Engineer: How does a small helical binder cover a site's hydrophobic side chains while accommodating the acids and arginines among them? The target is a nucleotidyltransferase family protein from the Rhizobium/Agrobacterium group.

Target sequence: MTRRLGETSVSTATLDRLVTKRAAKHLREFGREVTAQFGDRVTSIKLFGSRARGDARRDSDYDVVVFIDSTDSRRSIDHVLSDLAYPHIVAGIDIQPFSVPLNFLERPDSPSLAVRVRREGVELL

Starting 64-residue minibinder: SKEEERKELKEILRRTKARAKEYRRKIKKYIKRGEFGGDAEYVLKKKAELDREIVDIKGDLFML

Co-folded model of the target and the binder:
């Protein structure tokens, strides 16, 4: 086990303030699994939506966006993400992941959802 | 047009999310009861299929 001084980063500390400890554990594990699957092509994995805003209902899902630089189709990447999410869903943590291009949030014509993710997104790792 | 496509996708998303929530409620009942037989597996599989549809639609809307 190799750990940096302090086991909580700024991103992980923020996640712990928004979700239960159990949900945070599942979300971090999902993030590590995504990174293991796609490597350096993944630059950011963010929780967004009602869970990140703090206005989620008990049965709200966990919306996760994965920023990735890949030549694979978005649908192909998203199916892998769904497969990685499945064990967490079985455990009761309903992770809803999809991927987007790295530069999408910087585009001036980004839709309102993209603006919201930039504003309220919380790193999983 | 993009506006027509966006409206259609939002409506499909709404309906698909409602169906997924019904299956989620069933899954929670099975977990609470400790019931993991074939009915629970079927419900989990249907939920997974709906989740994939949901994320496909969300990605399409995000990129539209």
């Amino acid at each position: 086990m190799t750990r940096r001084l302090g086991e909580t980063s700024v991103s992980t500390a923020t996640l712990d303030r928004l979700v239960t400890k159990r949900a945070a554990k599942h979300l971090r594990e999902f993030g590590r699994e995504v990174t293991a699957q796609f490597g350096d092509r993944v630059t950011s994995i963010k929780l967004f939506g009602s869970r990140a805003r703090g206005d989620a209902r008990r049965d709200s899902d966990y919306d996760v966006v994965v920023f990735i630089d890949s030549t694979d189709s978005r649908r192909s990447i998203d199916h892998v993400l769904s497969d990685l999410a499945y064990p967490h869903i079985v455990a009761g943590i309903d992770i809803q992941p999809f991927s987007v291009p790295l530069n999408f949030l910087e585009r001036p014509d980004s839709p309102s959802l993209a603006v919201r993710v930039r504003r309220e997104g919380v790193e999983l790792l | 047009s993009k506006e027509e496509e966006r409206k259609e996708l939002k409506e499909i998303l709404r309906r698909t999310k409602a169906r997924a929530k019904e299956y989620r409620r069933k899954i929670k009942k099975y977990i609470k009861r400790g019931e993991f037989g074939g009915d629970a597996e079927y419900v989990l599989k249907k939920k997974a299929e709906l989740d994939r549809e949901i994320v496909d639609i969300k990605g399409d809307l995000f990129m539209l």

Analyst: All structures and outcomes here are computed, not measured. Each step modifies the best design so far, and swaps always name binder residues.

Engineer: Assume R52→N + G59→L is introduced. Is binding predicted to drop?

Analyst: Yes, it's predicted to drop, so the starting design stays. On the binder's second helix, R52 forms a salt bridge with target D83, and G59 grazes target R74 and F98. The variant can't be placed reliably, so lost charge and crowding are only possible causes.

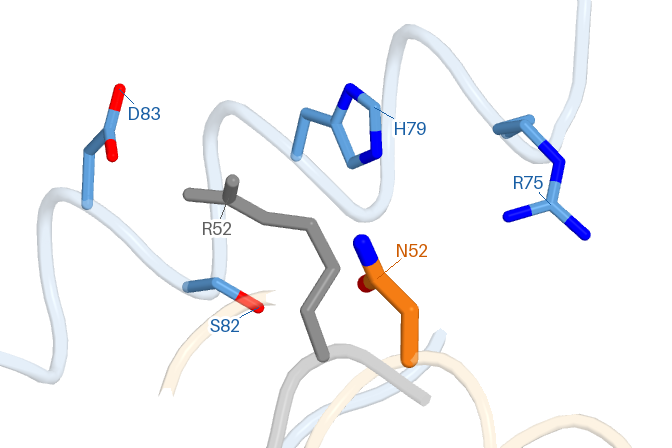
R52→N near target R75, H79, S82 and D83, with the old side chain gray, the new one orange and target residues blue. In every panel, a dashed line is a polar contact in that particular model; only those that persist from model to model count as bonds in the text.

Engineer: What's the binding outcome of A48→P + M63→A?

Analyst: A predicted reduction, so neither is kept. Binder A48 rests on target Y86, and binder M63 on target P101 and F104. The new arrangement is uncertain, but proline may disrupt the helix, and alanine offers less packing surface than methionine.

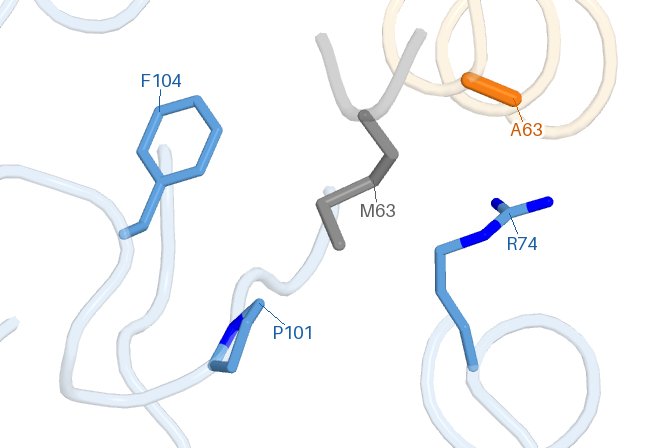
M63→A with target R74, P101 and F104.

Engineer: Does K21→Q help or hurt?

Analyst: Neither, as modelled, so K21 stays. This first-helix lysine sits near the like-charged target R57, while glutamine only brushes target D59. That repulsion apparently costs little.

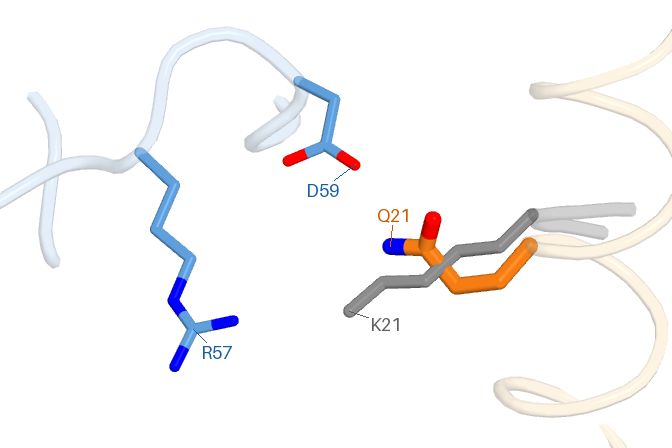
K21→Q with target R57 and D59.

Engineer: Predict the direction in which I27→V + D56→S shifts affinity.

Analyst: Upward; predicted affinity rises, and both carry forward. Neither residue at 27 makes steady contact. Serine gives up aspartate's packing and salt bridge with target R75 and hardly reaches target R74. Binder F62 trades target F104 for V65 and F67, and binder R52 gains packing on target S82. Repacking may contribute, but the swaps' own contacts don't explain the gain.

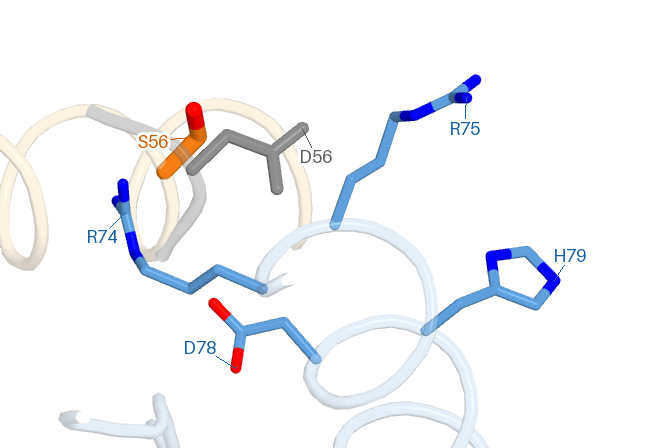
D56→S with target R74, R75, D78 and H79.

Engineer: Assume I54→F + V55→E + M63→R comes next. Is binding predicted to drop?

Analyst: Yes, it's predicted to drop sharply, and the swaps are discarded. Binder I54 skims target Q96, binder V55 lies against target Q96 and P97, and binder M63 against target R74, V100, P101 and F104. No dependable pose emerges afterward; putting charges at packed positions is a plausible cause.

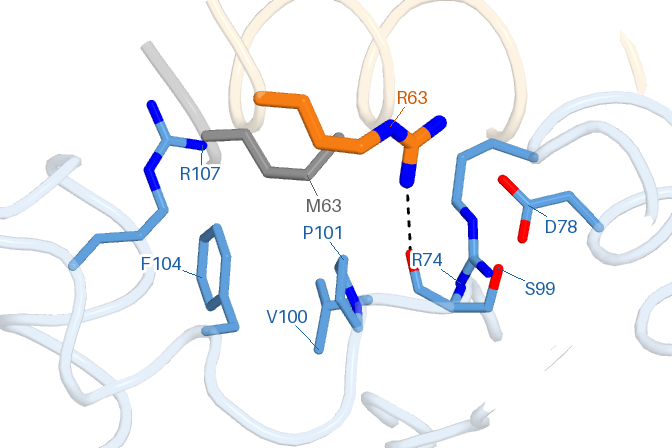
M63→R with target residues including R74, V100, P101 and F104.

Engineer: What's the outcome of D51→N + S56→Y?

Analyst: A predicted improvement, giving a new best design so far. At 51, a like-charge approach to target D94 becomes a hydrogen bond. Tyrosine packs against target R75 and D78, where serine offers little, and binder K58 gains a hydrogen bond to target Q96. Either swap could be responsible.

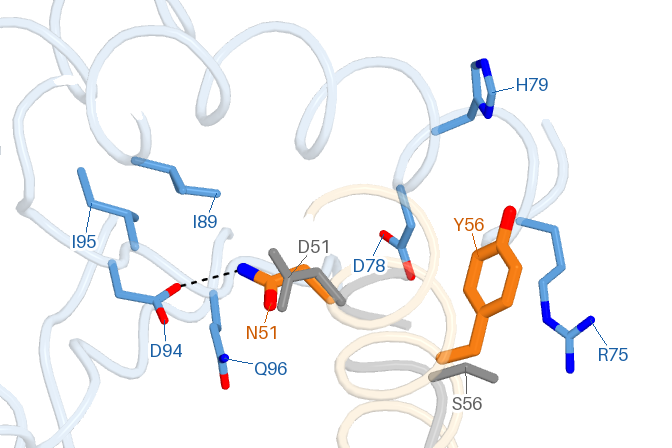
D51→N + S56→Y with target residues including R75, D78, D94 and Q96.

Engineer: Does R52→H help or hurt?

Analyst: It hurts predicted binding badly, so R52 stays. Arginine lies on target H79 and pairs with target D83; histidine only packs against target S82. Binder K58 also loses its links to target D61 and Q96. Shorter and mostly neutral, histidine probably lacks the reach and charge needed here.

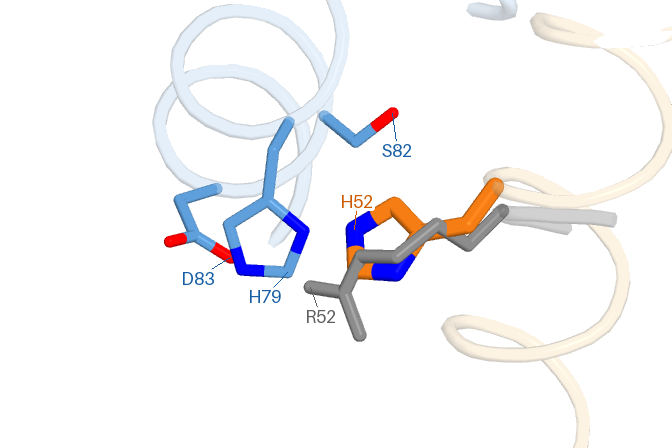
R52→H with target H79, S82 and D83.

Engineer: Which way does R24→S + L44→K + Y56→K shift affinity?

Analyst: Downward in the prediction, so none is retained. Serine loses arginine's packing and hydrogen bond at target D59. Lysine at 44 preserves leucine's contact with target V90, but at 56 it puts a positive charge beside target R75 and loses the packing on target D78. Both repulsion and lost contacts may contribute.

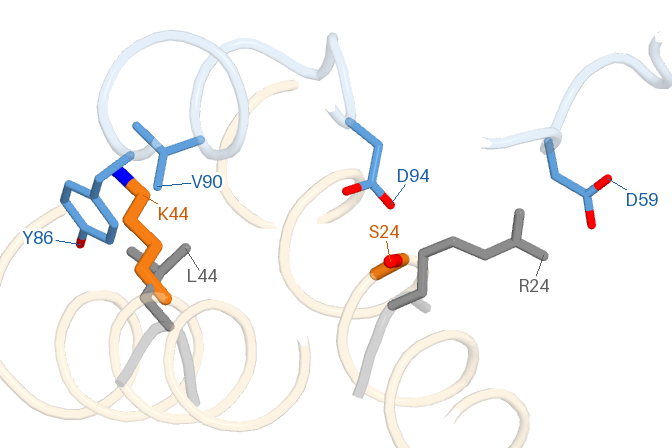
R24→S + L44→K with target D59, Y86, V90 and D94.

Engineer: Suppose K28→I + K47→A + V55→T goes in. Is binding predicted to drop?

Analyst: No, it's predicted to rise, and all three carry forward. Isoleucine just reaches target V90, where lysine has no steady contact, and alanine surrenders a salt bridge to target D94. Valine's packing on target Q96 and P97 gives way to threonine's on D78 and F98, plus a hydrogen bond to the P97 backbone. A valine-sized residue with a hydroxyl may suit this strand, though its effect isn't isolated.

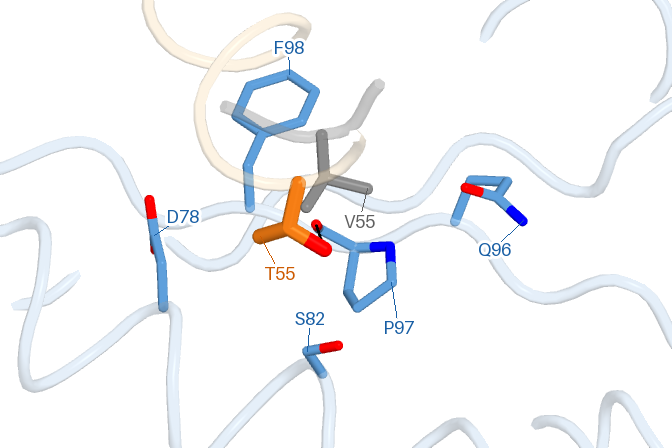
V55→T with target D78, S82, Q96, P97 and F98.

Engineer: What's the binding outcome of R24→F?

Analyst: A computed improvement, and it's kept. Arginine by now touches target I89 and pairs with target D94. Phenylalanine instead covers target Y86, I89 and V90, while binder I28 settles against V90. Covering this hydrophobic patch seems worth more than the salt bridge.

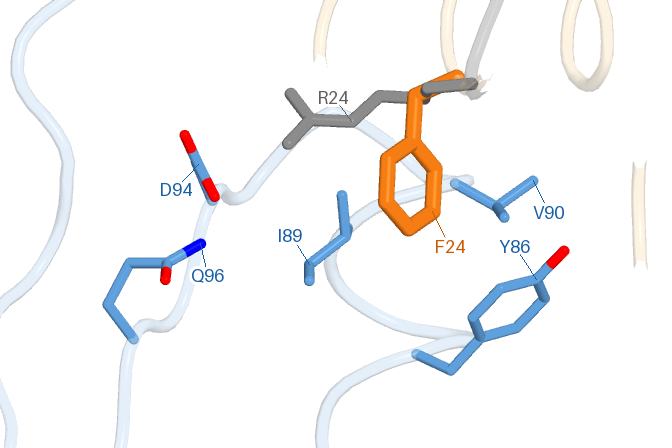
R24→F with target Y86, I89, V90, D94 and Q96.

Engineer: Does L44→R help or hurt?

Analyst: It's predicted to help, and joins the best design so far. Both residues hydrogen-bond through their backbone to target Y86, but arginine also packs against it. Its long chain and flat, charged tip may suit the aromatic ring.

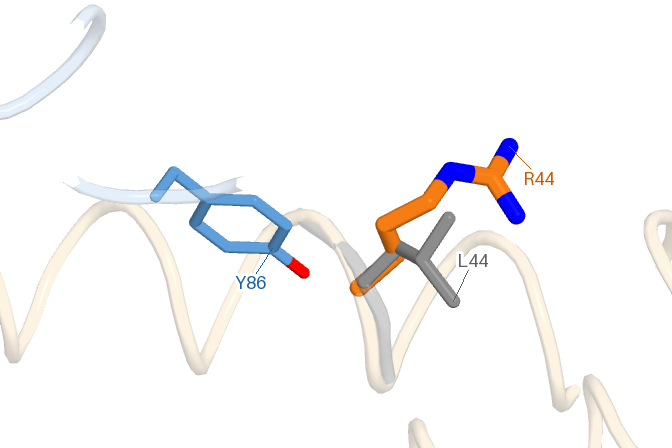
L44→R with target Y86.

Engineer: Predict how K21→R shifts affinity.

Analyst: In neither direction; predicted affinity holds about level, so K21 remains. Lysine scarcely reaches target D59 and arginine finds no lasting partner, suggesting a peripheral position.

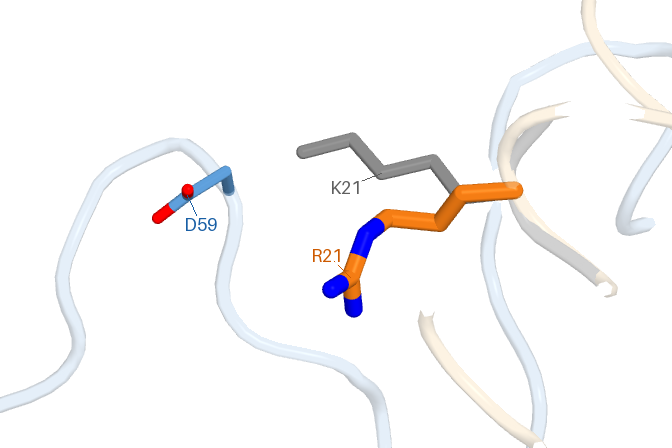
K21→R with target D59.

Engineer: Assume R44→K + F62→Y + M63→I is introduced. Is binding expected to fall?

Analyst: Yes, it's expected to fall, so these are dropped. Lysine keeps the backbone bond to target Y86 but loses the packing. Binder F62 nestles among target F48, F98, V100, L113, A114 and V117; tyrosine retains only F98 and L113. Isoleucine exchanges target F104 for V100 and a backbone bond to R107. The hydrophobic pocket may resist a hydroxyl, but the blame can't be separated.

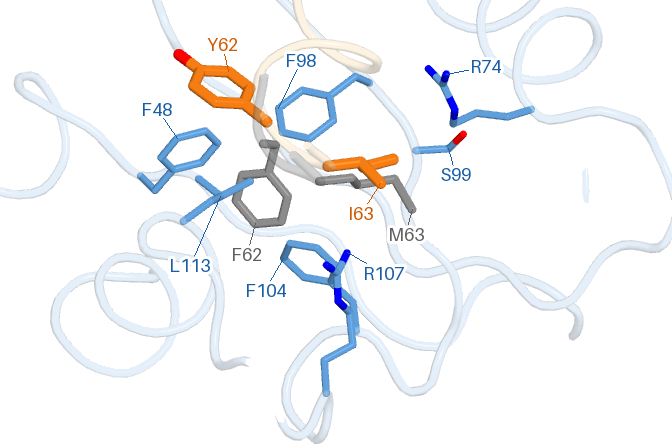
F62→Y + M63→I with target residues including F48, F98, F104, R107 and L113.

Engineer: What's the outcome of I54→V + G59→S?

Analyst: No meaningful predicted shift, so neither is adopted. Either residue at 54 only grazes target Q96. Serine turns glycine's faint contacts into hydrogen bonds with target R74 and D78 and packing on F98. Those bonds may merely repay the cost of displacing water.

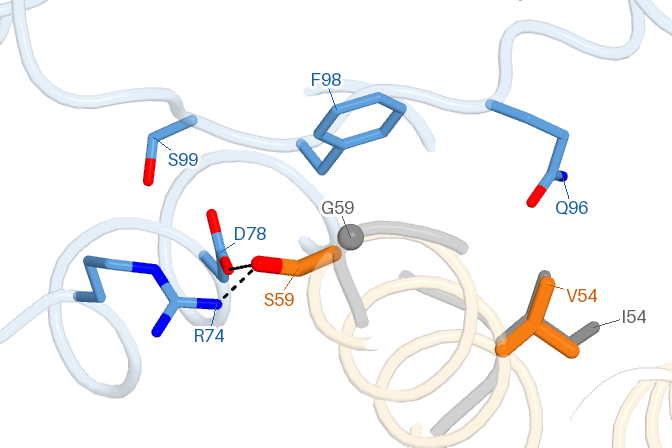
G59→S + I54→V with target R74, D78, Q96, F98 and S99.

Engineer: Does V27→F + N51→S + R52→S help or hurt?

Analyst: It hurts greatly in the prediction, and the best design so far stands. Phenylalanine firms up valine's light contact with target Y86. However, position 51 loses its hydrogen bonds to target S82, and 52 trades its packing and its bridge to target D83 for a hydrogen bond to target H79. That fits a need for R52, without isolating it.

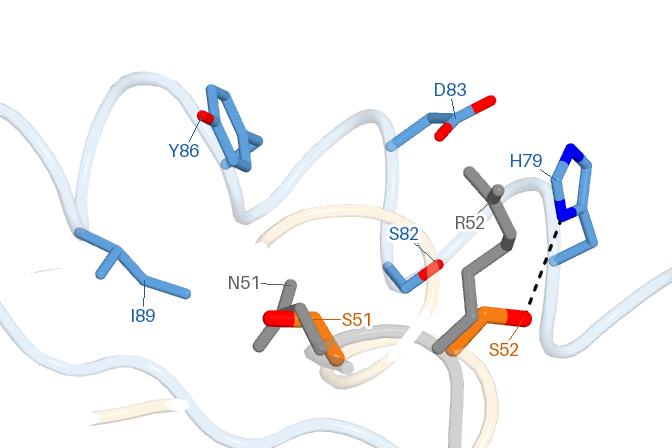
R52→S + N51→S with target H79, S82, D83, Y86 and I89.

Engineer: In which direction does K21→R + R44→T + K58→I move affinity?

Analyst: Downward, as computed, so none carries forward. Position 21 again finds no partner, and threonine loses arginine's hold on target Y86. Isoleucine still lies against target Q96 and F98, but forfeits lysine's salt bridges to target D61 and D63 and its hydrogen bond to Q96. Losses at 44 or 58 seem the likeliest causes.

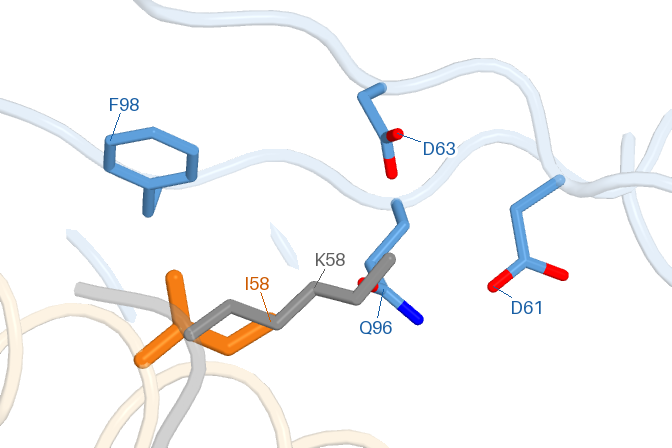
K58→I with target D61, D63, Q96 and F98.

Engineer: Assume F24→L is made. Is binding predicted to drop?

Analyst: Yes, a drop is predicted, so F24 stays. Leucine keeps target I89 and V90 but misses Y86, and binder N51 loses its hydrogen bonds to target S82. Hydrophobicity alone appears insufficient; the ring's breadth probably matters.

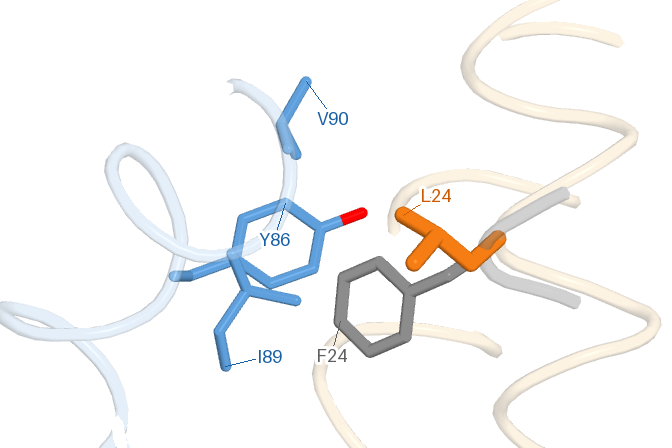
F24→L with target Y86, I89 and V90.

Engineer: Which design comes out best overall?

Analyst: The one carrying R24→F + I27→V + K28→I + L44→R + K47→A + D51→N + V55→T + D56→Y. Its predicted binding is far better than the starting design's, and its interface is modelled with confidence.

Final sequence: SKEEERKELKEILRRTKARAKEYFRKVIKYIKRGEFGGDAEYVRKKAAELNREITYIKGDLFML

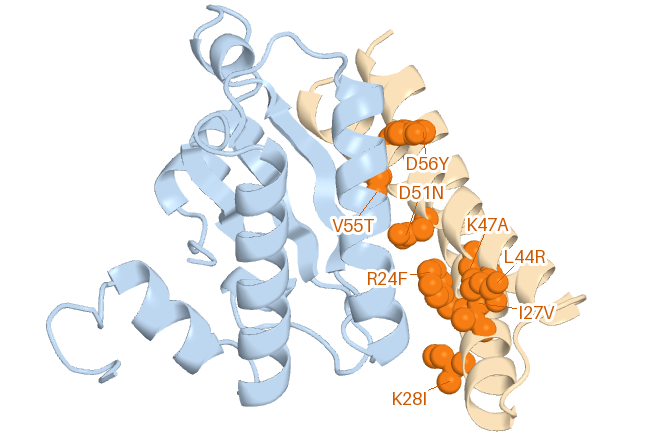
The final complex, with the target pale blue, the binder pale orange and side chains that differ from the start as orange spheres.

Engineer: What does this target want from a binder?

Analyst: Single swaps give the clearest guidance. The predictions favor an aromatic ring at binder position 24 over target Y86, I89 and V90, arginine at 44 against target Y86, and arginine at 52 reaching target D83.

Less certainly, since these come from combined swaps, they favor a neutral amide at 51 for target S82, threonine at 55 for the target's P97 backbone, and tyrosine at 56 against target R75 and D78. They also favor keeping lysine at 58 for target D61 and D63, phenylalanine at 62 in the hydrophobic pocket, and methionine beside it at 63.

They disfavor shortening binder R52 or replacing the ring at 24, and tentatively proline at 48 or charges at 55, 56 and 63. The swaps at 21 bring no predicted gain.